Minibinder mutations against holo-[acyl-carrier-protein] synthase

The starting design was a 65-residue minibinder that laid two helices across the strands of holo-[acyl-carrier-protein] synthase from Actinomycetota. All structures and binding changes described here were predicted by computation, and none was measured.

Target sequence: MIVGIGTDLVVIDRFEEMLARRPGIAQRLLTERELELSVESQAARFSAKEALAKALGSPGGMRWLDCEVVKTDDGVPSFVASGTVRARIEELGIERIHLSISHDGDYATTMVVCEK

Starting design: DDDWDDDEDEGVPPRIWRMGRRVADRVIARLDTPDRRAVRRRVYRAMKAHIREFYLFGRPFRSFQ

Predicted complex (target, then binder):
Amino acid sequence: MIVGIGTDLVVIDRFEEMLARRPGIAQRLLTERELELSVESQAARFSAKEALAKALGSPGGMRWLDCEVVKTDDGVPSFVASGTVRARIEELGIERIHLSISHDGDYATTMVVCEK
Amino acid sequence: DDDWDDDEDEGVPPRIWRMGRRVADRVIARLDTPDRRAVRRRVYRAMKAHIREFYLFGRPFRSFQ
């Protein structure tokens, strides 16, 4: 059963401008491992976290760093959740979370679907 | 496939519609649900609505703030 659906579109250059305008903001949004990635990949992870929050019902109070986007050996992205994000996932009885990310030019888009 | 309206002239480049459909289709393909057609419609609707909102109104969505 589908519990939630979330999607997000990000403009990579605008994400990069935000990071430049607000020194230190990246460390508040992304884990140390995520910060090692290209700006394009970082923007996609930021967008993925926005999509996840929407799929979880936009409850407020969830911490950015309680969520990390990782990839399997075959390149499939997924979430690792802890703290506030894991608590919300458990509250909703979610058993599976699907994430897809795609890029085209200066855009990236993400889709998240949560299942019981 | 009739559930995804083809691109309209709304000022959105066709490649953005294709990107949105591509990412939606990838998620849908991984679902294990008997109601796949209804779920596909919901996922497509969400993706298309967000693309339209982004391009027509310029409103970023923020959920972690």

On the binder's first helix, Met19, Val23 and Val27 covered the target strands between Ser100 and Val113, while nearby arginines supplied polar contacts. The second helix followed the target's N-terminal strand from Ile2 to Val11. In the binder's C-terminal tail, Phe64 rested among target residues including Lys49, Ala53 and Trp64. Each new design was made from the best one so far, called the incumbent.

1. With Y55V and F64W, affinity was expected to stay about the same. Binder Val55 gave up the hydrogen bond and packing that tyrosine had made with target Tyr107. The tail's new tryptophan kept the neighbours of phenylalanine and added a hydrogen bond to the backbone of target Lys49. Loss and gain may have cancelled, or both may have mattered little. The starting design remained the incumbent.

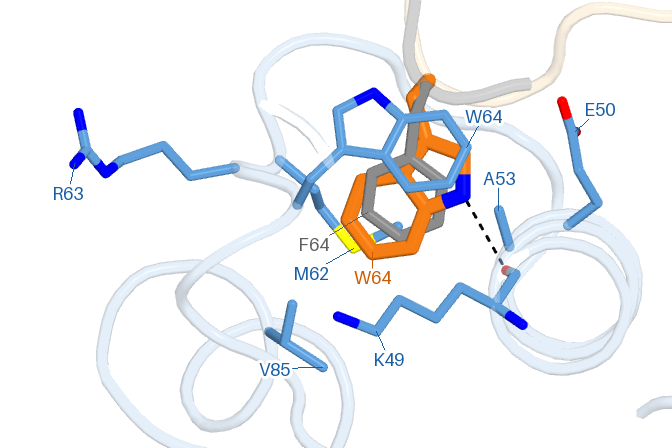
F64W beside target Lys49, Ala53 and Trp64, with the old side chain in gray, the new one in orange and target residues in blue. In every panel, a dashed line is a polar contact in that particular model; some don't hold up in repeat predictions, and the text doesn't count them.

2. H50N and F64L were expected to enhance affinity. On the binder's second helix, His50 had hydrogen-bonded to the backbone of target Leu9. The smaller asparagine stayed against target Thr7 and Asp8 and bonded instead to Thr109 and the Asp8 backbone. Binder Leu64 kept only target Trp64 from the former tail contacts. A compact amide may suit this polar patch better than a ring, although neither mutation was tested alone. Both were carried forward.

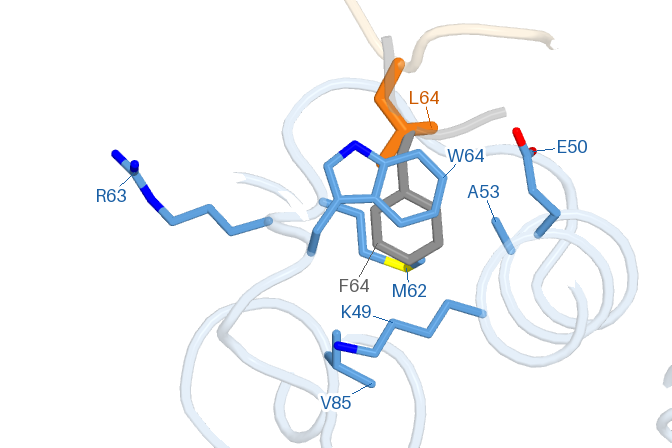
F64L with target Lys49, Ala53, Met62, Trp64 and Val85.

3. The design carrying V39A and P60Q was expected to be a stronger binder. On the second helix, Ala39 only grazed target Ile2, against which valine had rested. In the tail, proline had scarcely reached target Arg14, whereas Gln60 hydrogen-bonded to the backbone of target Leu9 and Val11. Glutamine can both donate and accept hydrogen bonds, which plausibly suits an exposed strand edge, though its effect was not isolated. This design became the incumbent. Its tail lay differently from that of the starting design, with binder Phe61 and Leu64 on a hydrophobic patch around target Met18 and Phe46.

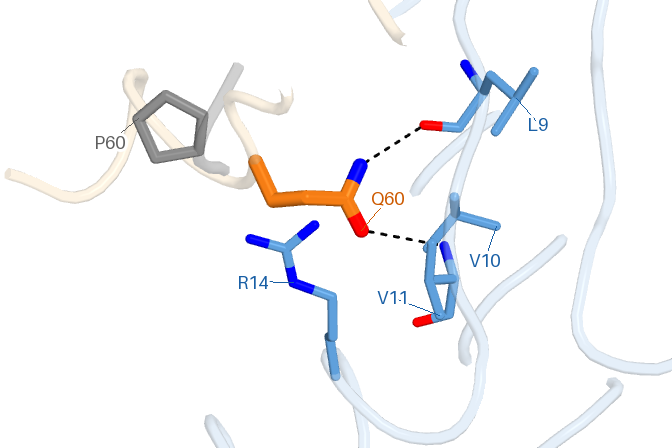
P60Q with target Leu9, Val10, Val11 and Arg14.

4. N50F together with F54L was expected to reduce affinity, and the pair was dropped. Binder Phe50 touched target Thr7, Asp8 and Leu9 but could not replace asparagine's hydrogen bond to Thr109. A helical turn later, binder Leu54 reached only target Leu9, where phenylalanine had also covered Val11 and Tyr107. Either the missing bond or the reduced cover could have been responsible.

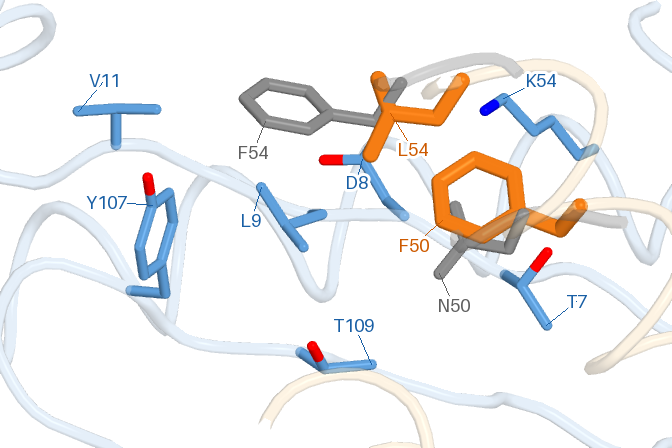
N50F and F54L with target Thr7, Asp8, Leu9, Val11, Tyr107 and Thr109.

5. A weaker binder was expected from N50K and Y55I, so neither was kept. Binder Lys50 lost the bond to target Thr109 and brought a positive charge close to target Lys54. Binder Tyr55 had only brushed target Tyr107, and isoleucine found no lasting partner. Position 50 therefore seemed the likelier cause, through a lost bond and possible repulsion.

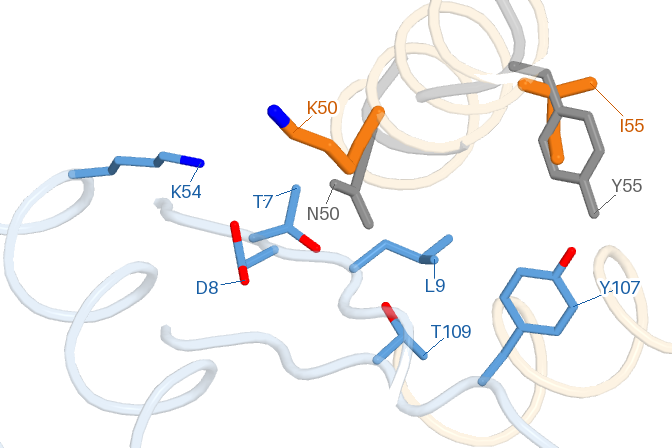
N50K and Y55I with target Thr7, Asp8, Lys54, Tyr107 and Thr109.

6. R30E and L31M were expected to leave affinity essentially unchanged. At the end of the binder's first helix, Arg30 had lain against target His98 and bonded to the Leu99 backbone, while glutamate hardly reached His98. Binder Met31 preserved leucine's contacts with target Ile2, Val113 and Glu115. The arginine's bond appeared dispensable, and the incumbent stood.

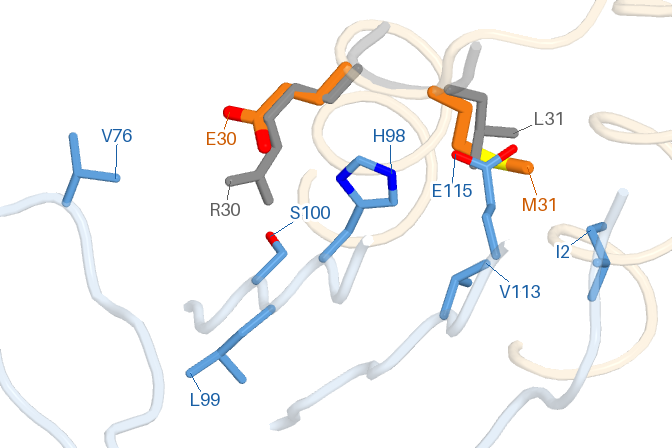
L31M and R30E with target Ile2, His98, Leu99, Val113 and Glu115.

7. The design with M19I and V23F was expected to be a much weaker binder and was set aside. Binder Met19 had stretched across target Ser102 to Asp104 and Tyr107 to Thr109, but isoleucine met only Asp104. Binder Phe23 occupied valine's site, while the neighbouring binder Arg22 lost its bonds to target Ser102 and His103. A bulky ring at this close approach may have shifted the helix and compounded the loss of methionine's reach.

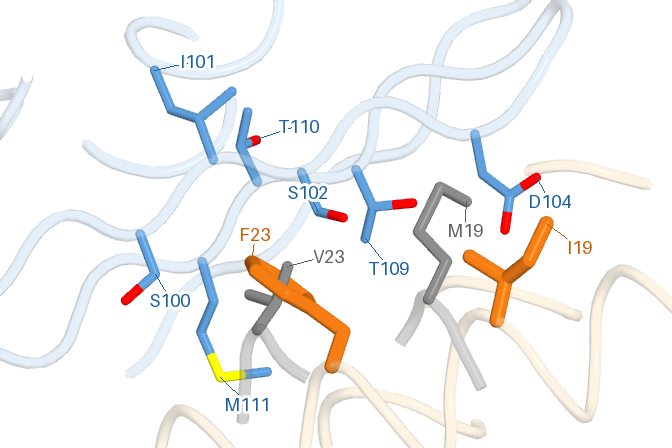
V23F and M19I with target Ser100, Ser102, Asp104, Thr109 and Met111.

8. Little change in affinity was expected from M19I with F54D. Here binder Ile19 retained much of methionine's footprint, touching target Ser102, Asp104, Tyr107 and Thr109, which may explain why it was tolerated. Binder Asp54 lost the ring's contacts with target Val11 and Tyr107 and sat near the like charge of Asp8, but gained a possibly compensating bond to the Leu9 backbone. The incumbent was retained.

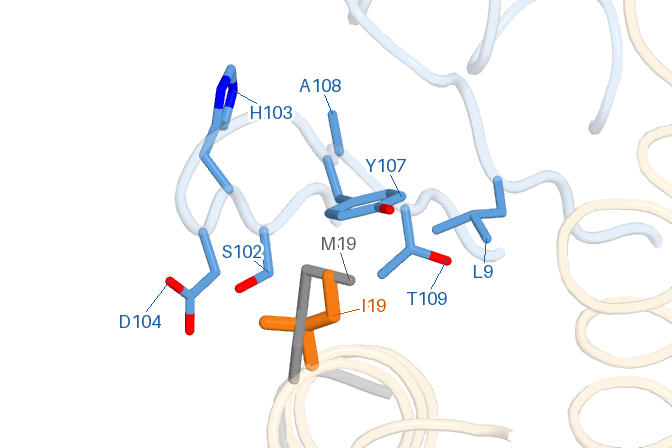
M19I with target Ser102, Asp104, Tyr107 and Thr109.

9. R22V and D32E gave a design expected to bind about as well as the incumbent, which it did not replace. Binder Val22 could not make arginine's hydrogen bonds to target Ser102 and His103, suggesting that these were not essential. In the loop between the binder's helices, Glu32 conserved both the salt bridge to target Arg96 and the bond from its own backbone to target Glu115.

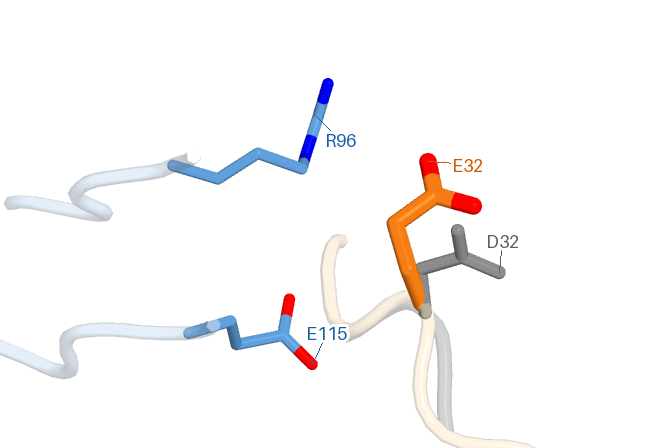
D32E with target Arg96 and Glu115.

10. Pairing R22K with F54D was expected to have no clear effect on affinity. Binder Lys22 kept the positive charge but only skimmed target Ser102, without arginine's hydrogen bonds. Binder Asp54 again exchanged aromatic cover for a bond to the backbone of target Leu9, close to Asp8. Position 54 thus seemed to accept more than one kind of chemistry. Neither mutation was adopted.

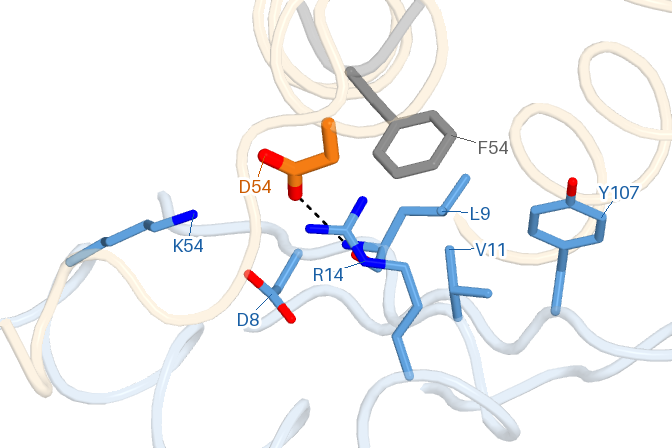
F54D with target Asp8, Leu9, Val11 and Tyr107.

11. After G58N and L64G, expected affinity remained level, and the incumbent stayed. Binder Asn58 hydrogen-bonded to target Arg14, as glycine's backbone had done. Binder Gly64 lost leucine's contacts with target Met18, Leu29, Phe46 and Arg22, and binder Gln60 lost its bonds to the strand edge. The contacts did not explain why so much could be given up at no evident cost.

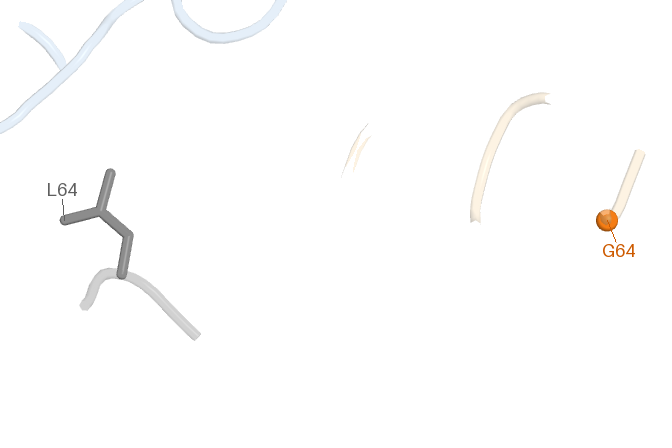
L64G, with the old binder laid onto the new pose and no target residue near enough to draw.

12. R15Y and F61N were expected to make neither a stronger nor a weaker binder. On the first helix, Tyr15 gave up the salt bridge to target Asp104 but lay against both that residue and Tyr107. Binder Phe61 had nestled among target Val10, Arg14, Phe15, Met18 and Phe46, whereas asparagine held no stable contact. The tail's packing may have contributed little, or the tyrosine may have offset its loss. The pair was not kept.

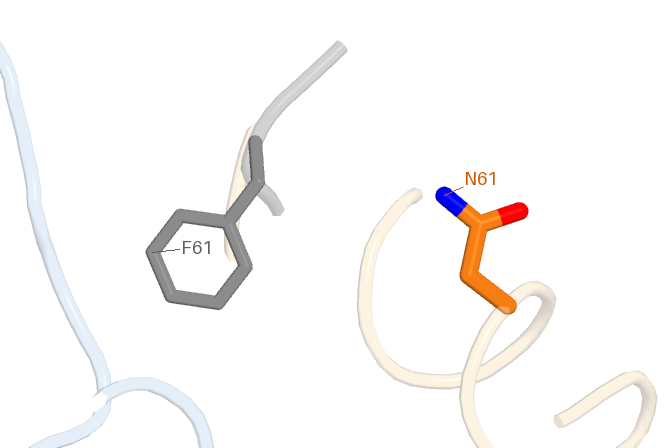
F61N, with the old binder overlaid on the new pose and no target residue within drawing range.

13. Combining M19I with T33N was expected to reduce affinity. Binder Ile19 kept only target Asp104 and Thr109 from methionine's broad footprint, and binder Arg15 lost its salt bridge to Asp104. Binder position 33 made just glancing contact near target Glu115, before and after. The shorter, branched residue at 19 was the more plausible cause, since it covered less here than in design 8. The incumbent was unchanged.

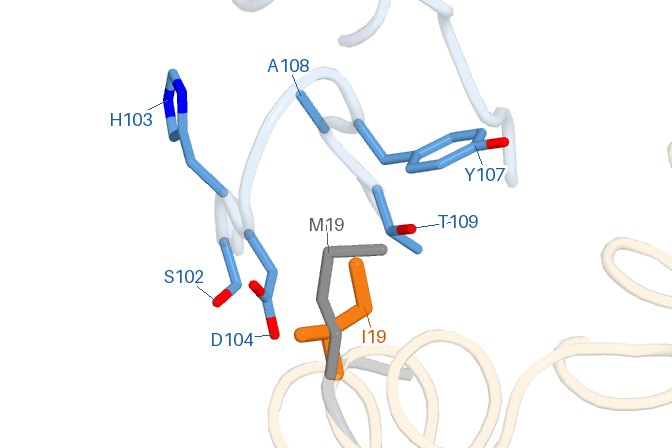
M19I with target Ser102, His103, Asp104, Tyr107, Ala108 and Thr109.

14. With M19Y and L64V, the design was expected to be a weaker binder and was discarded. Binder Tyr19 touched target Asp104 and bonded to its backbone but left the rest of methionine's site, while binder Arg15 lost its packing and salt bridge there. Binder Val64 preserved leucine's contacts and added target Ile25. This pointed to position 19, where a rigid ring probably followed the surface less well than a flexible chain.

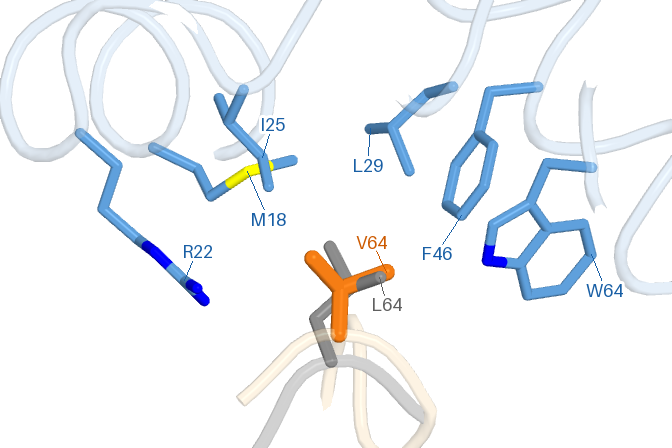
L64V with target Met18, Arg22, Ile25, Leu29 and Phe46.

15. R30K and D32L were expected to be roughly neutral for affinity and were not carried forward. Binder Lys30 reproduced arginine's contacts with target His98 and Leu99. Binder Leu32 lost the salt bridge to target Arg96 but still leaned on that residue, and its backbone still bonded to target Glu115. The charge pair at this edge of the interface seemed to add little.

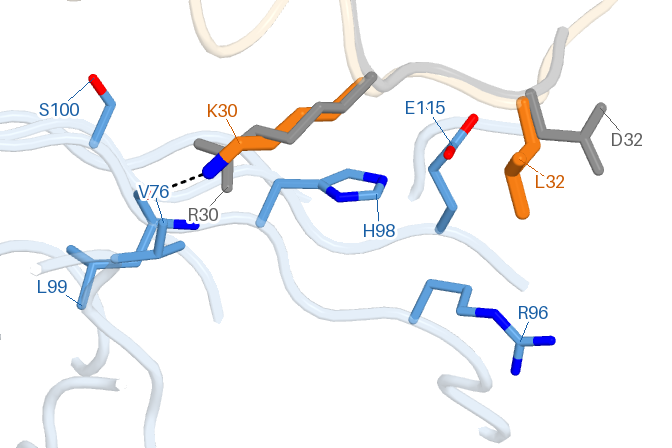
R30K and D32L with target Arg96, His98, Leu99 and Glu115.

16. No appreciable shift in affinity was expected for D32Y and R42I. Like leucine, binder Tyr32 maintained contact with target Arg96 and Glu115 without a salt bridge. On the second helix, Arg42 had rested on target Ile2 and Ile5, while isoleucine only grazed Ile5. A new contact between binder Ala46 and target Ile5 may have made up the difference. The incumbent held.

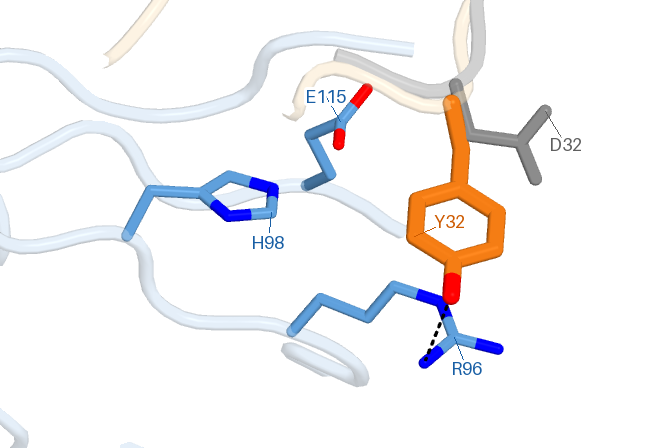
D32Y with target Arg96, His98 and Glu115.

17. The design bearing G58Q and Q60L was expected to bind much like the incumbent and was not adopted. Binder Gln58 maintained a hydrogen bond to target Arg14. Binder Leu60 lost the bonds to target Leu9 and Val11, and binder Phe61 lost part of its packing. As in design 11, the Gln60 bonds appeared dispensable, which cautioned against crediting them alone for the predicted gain in design 3.

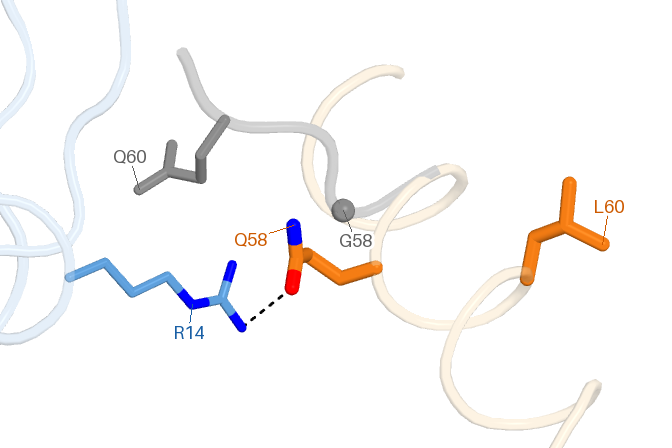
Q60L and G58Q with target Arg14, the old binder laid onto the new pose.

The best design overall was design 3, which carried V39A, H50N, P60Q and F64L. It was expected to be a much stronger binder than the starting design, and its interface was predicted with confidence.

Final design: DDDWDDDEDEGVPPRIWRMGRRVADRVIARLDTPDRRAARRRVYRAMKANIREFYLFGRQFRSLQ

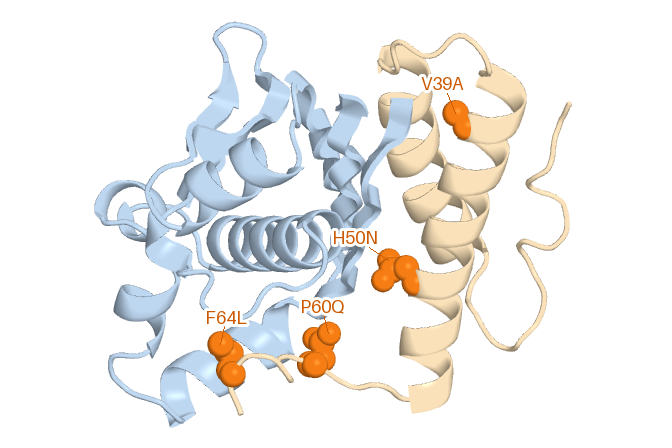
The whole final complex, with the target in pale blue, the binder in pale orange and side chains that differ from the start as orange spheres.

The predictions favored a binder whose helices fitted closely onto the target's strands. At binder position 19 they favored a long, flexible methionine spanning target Ser102 to Asp104 and Tyr107 to Thr109. Beside it they favored a small valine at 23, and on the second helix a compact, neutral asparagine at 50 that could bond to target Thr109. Binder Val27, Val43 and Met47 supplied hydrophobic cover around target Met111 but were never varied. Because mutations came in pairs, the preference at any single position remained an inference.

The choices to avoid, on these predictions, were aromatic rings at binder positions 19, 23 and 50, and a positive charge at 50 near target Lys54. Isoleucine at 19 was risky, tolerated only where it kept most of methionine's footprint. Binder position 54 accepted phenylalanine or a hydrogen-bonding aspartate, while leucine appeared only in a design predicted to be weaker. Binder positions 15, 22, 30, 32 and 42, and much of the final design's tail, tolerated substitution with little change in expected affinity.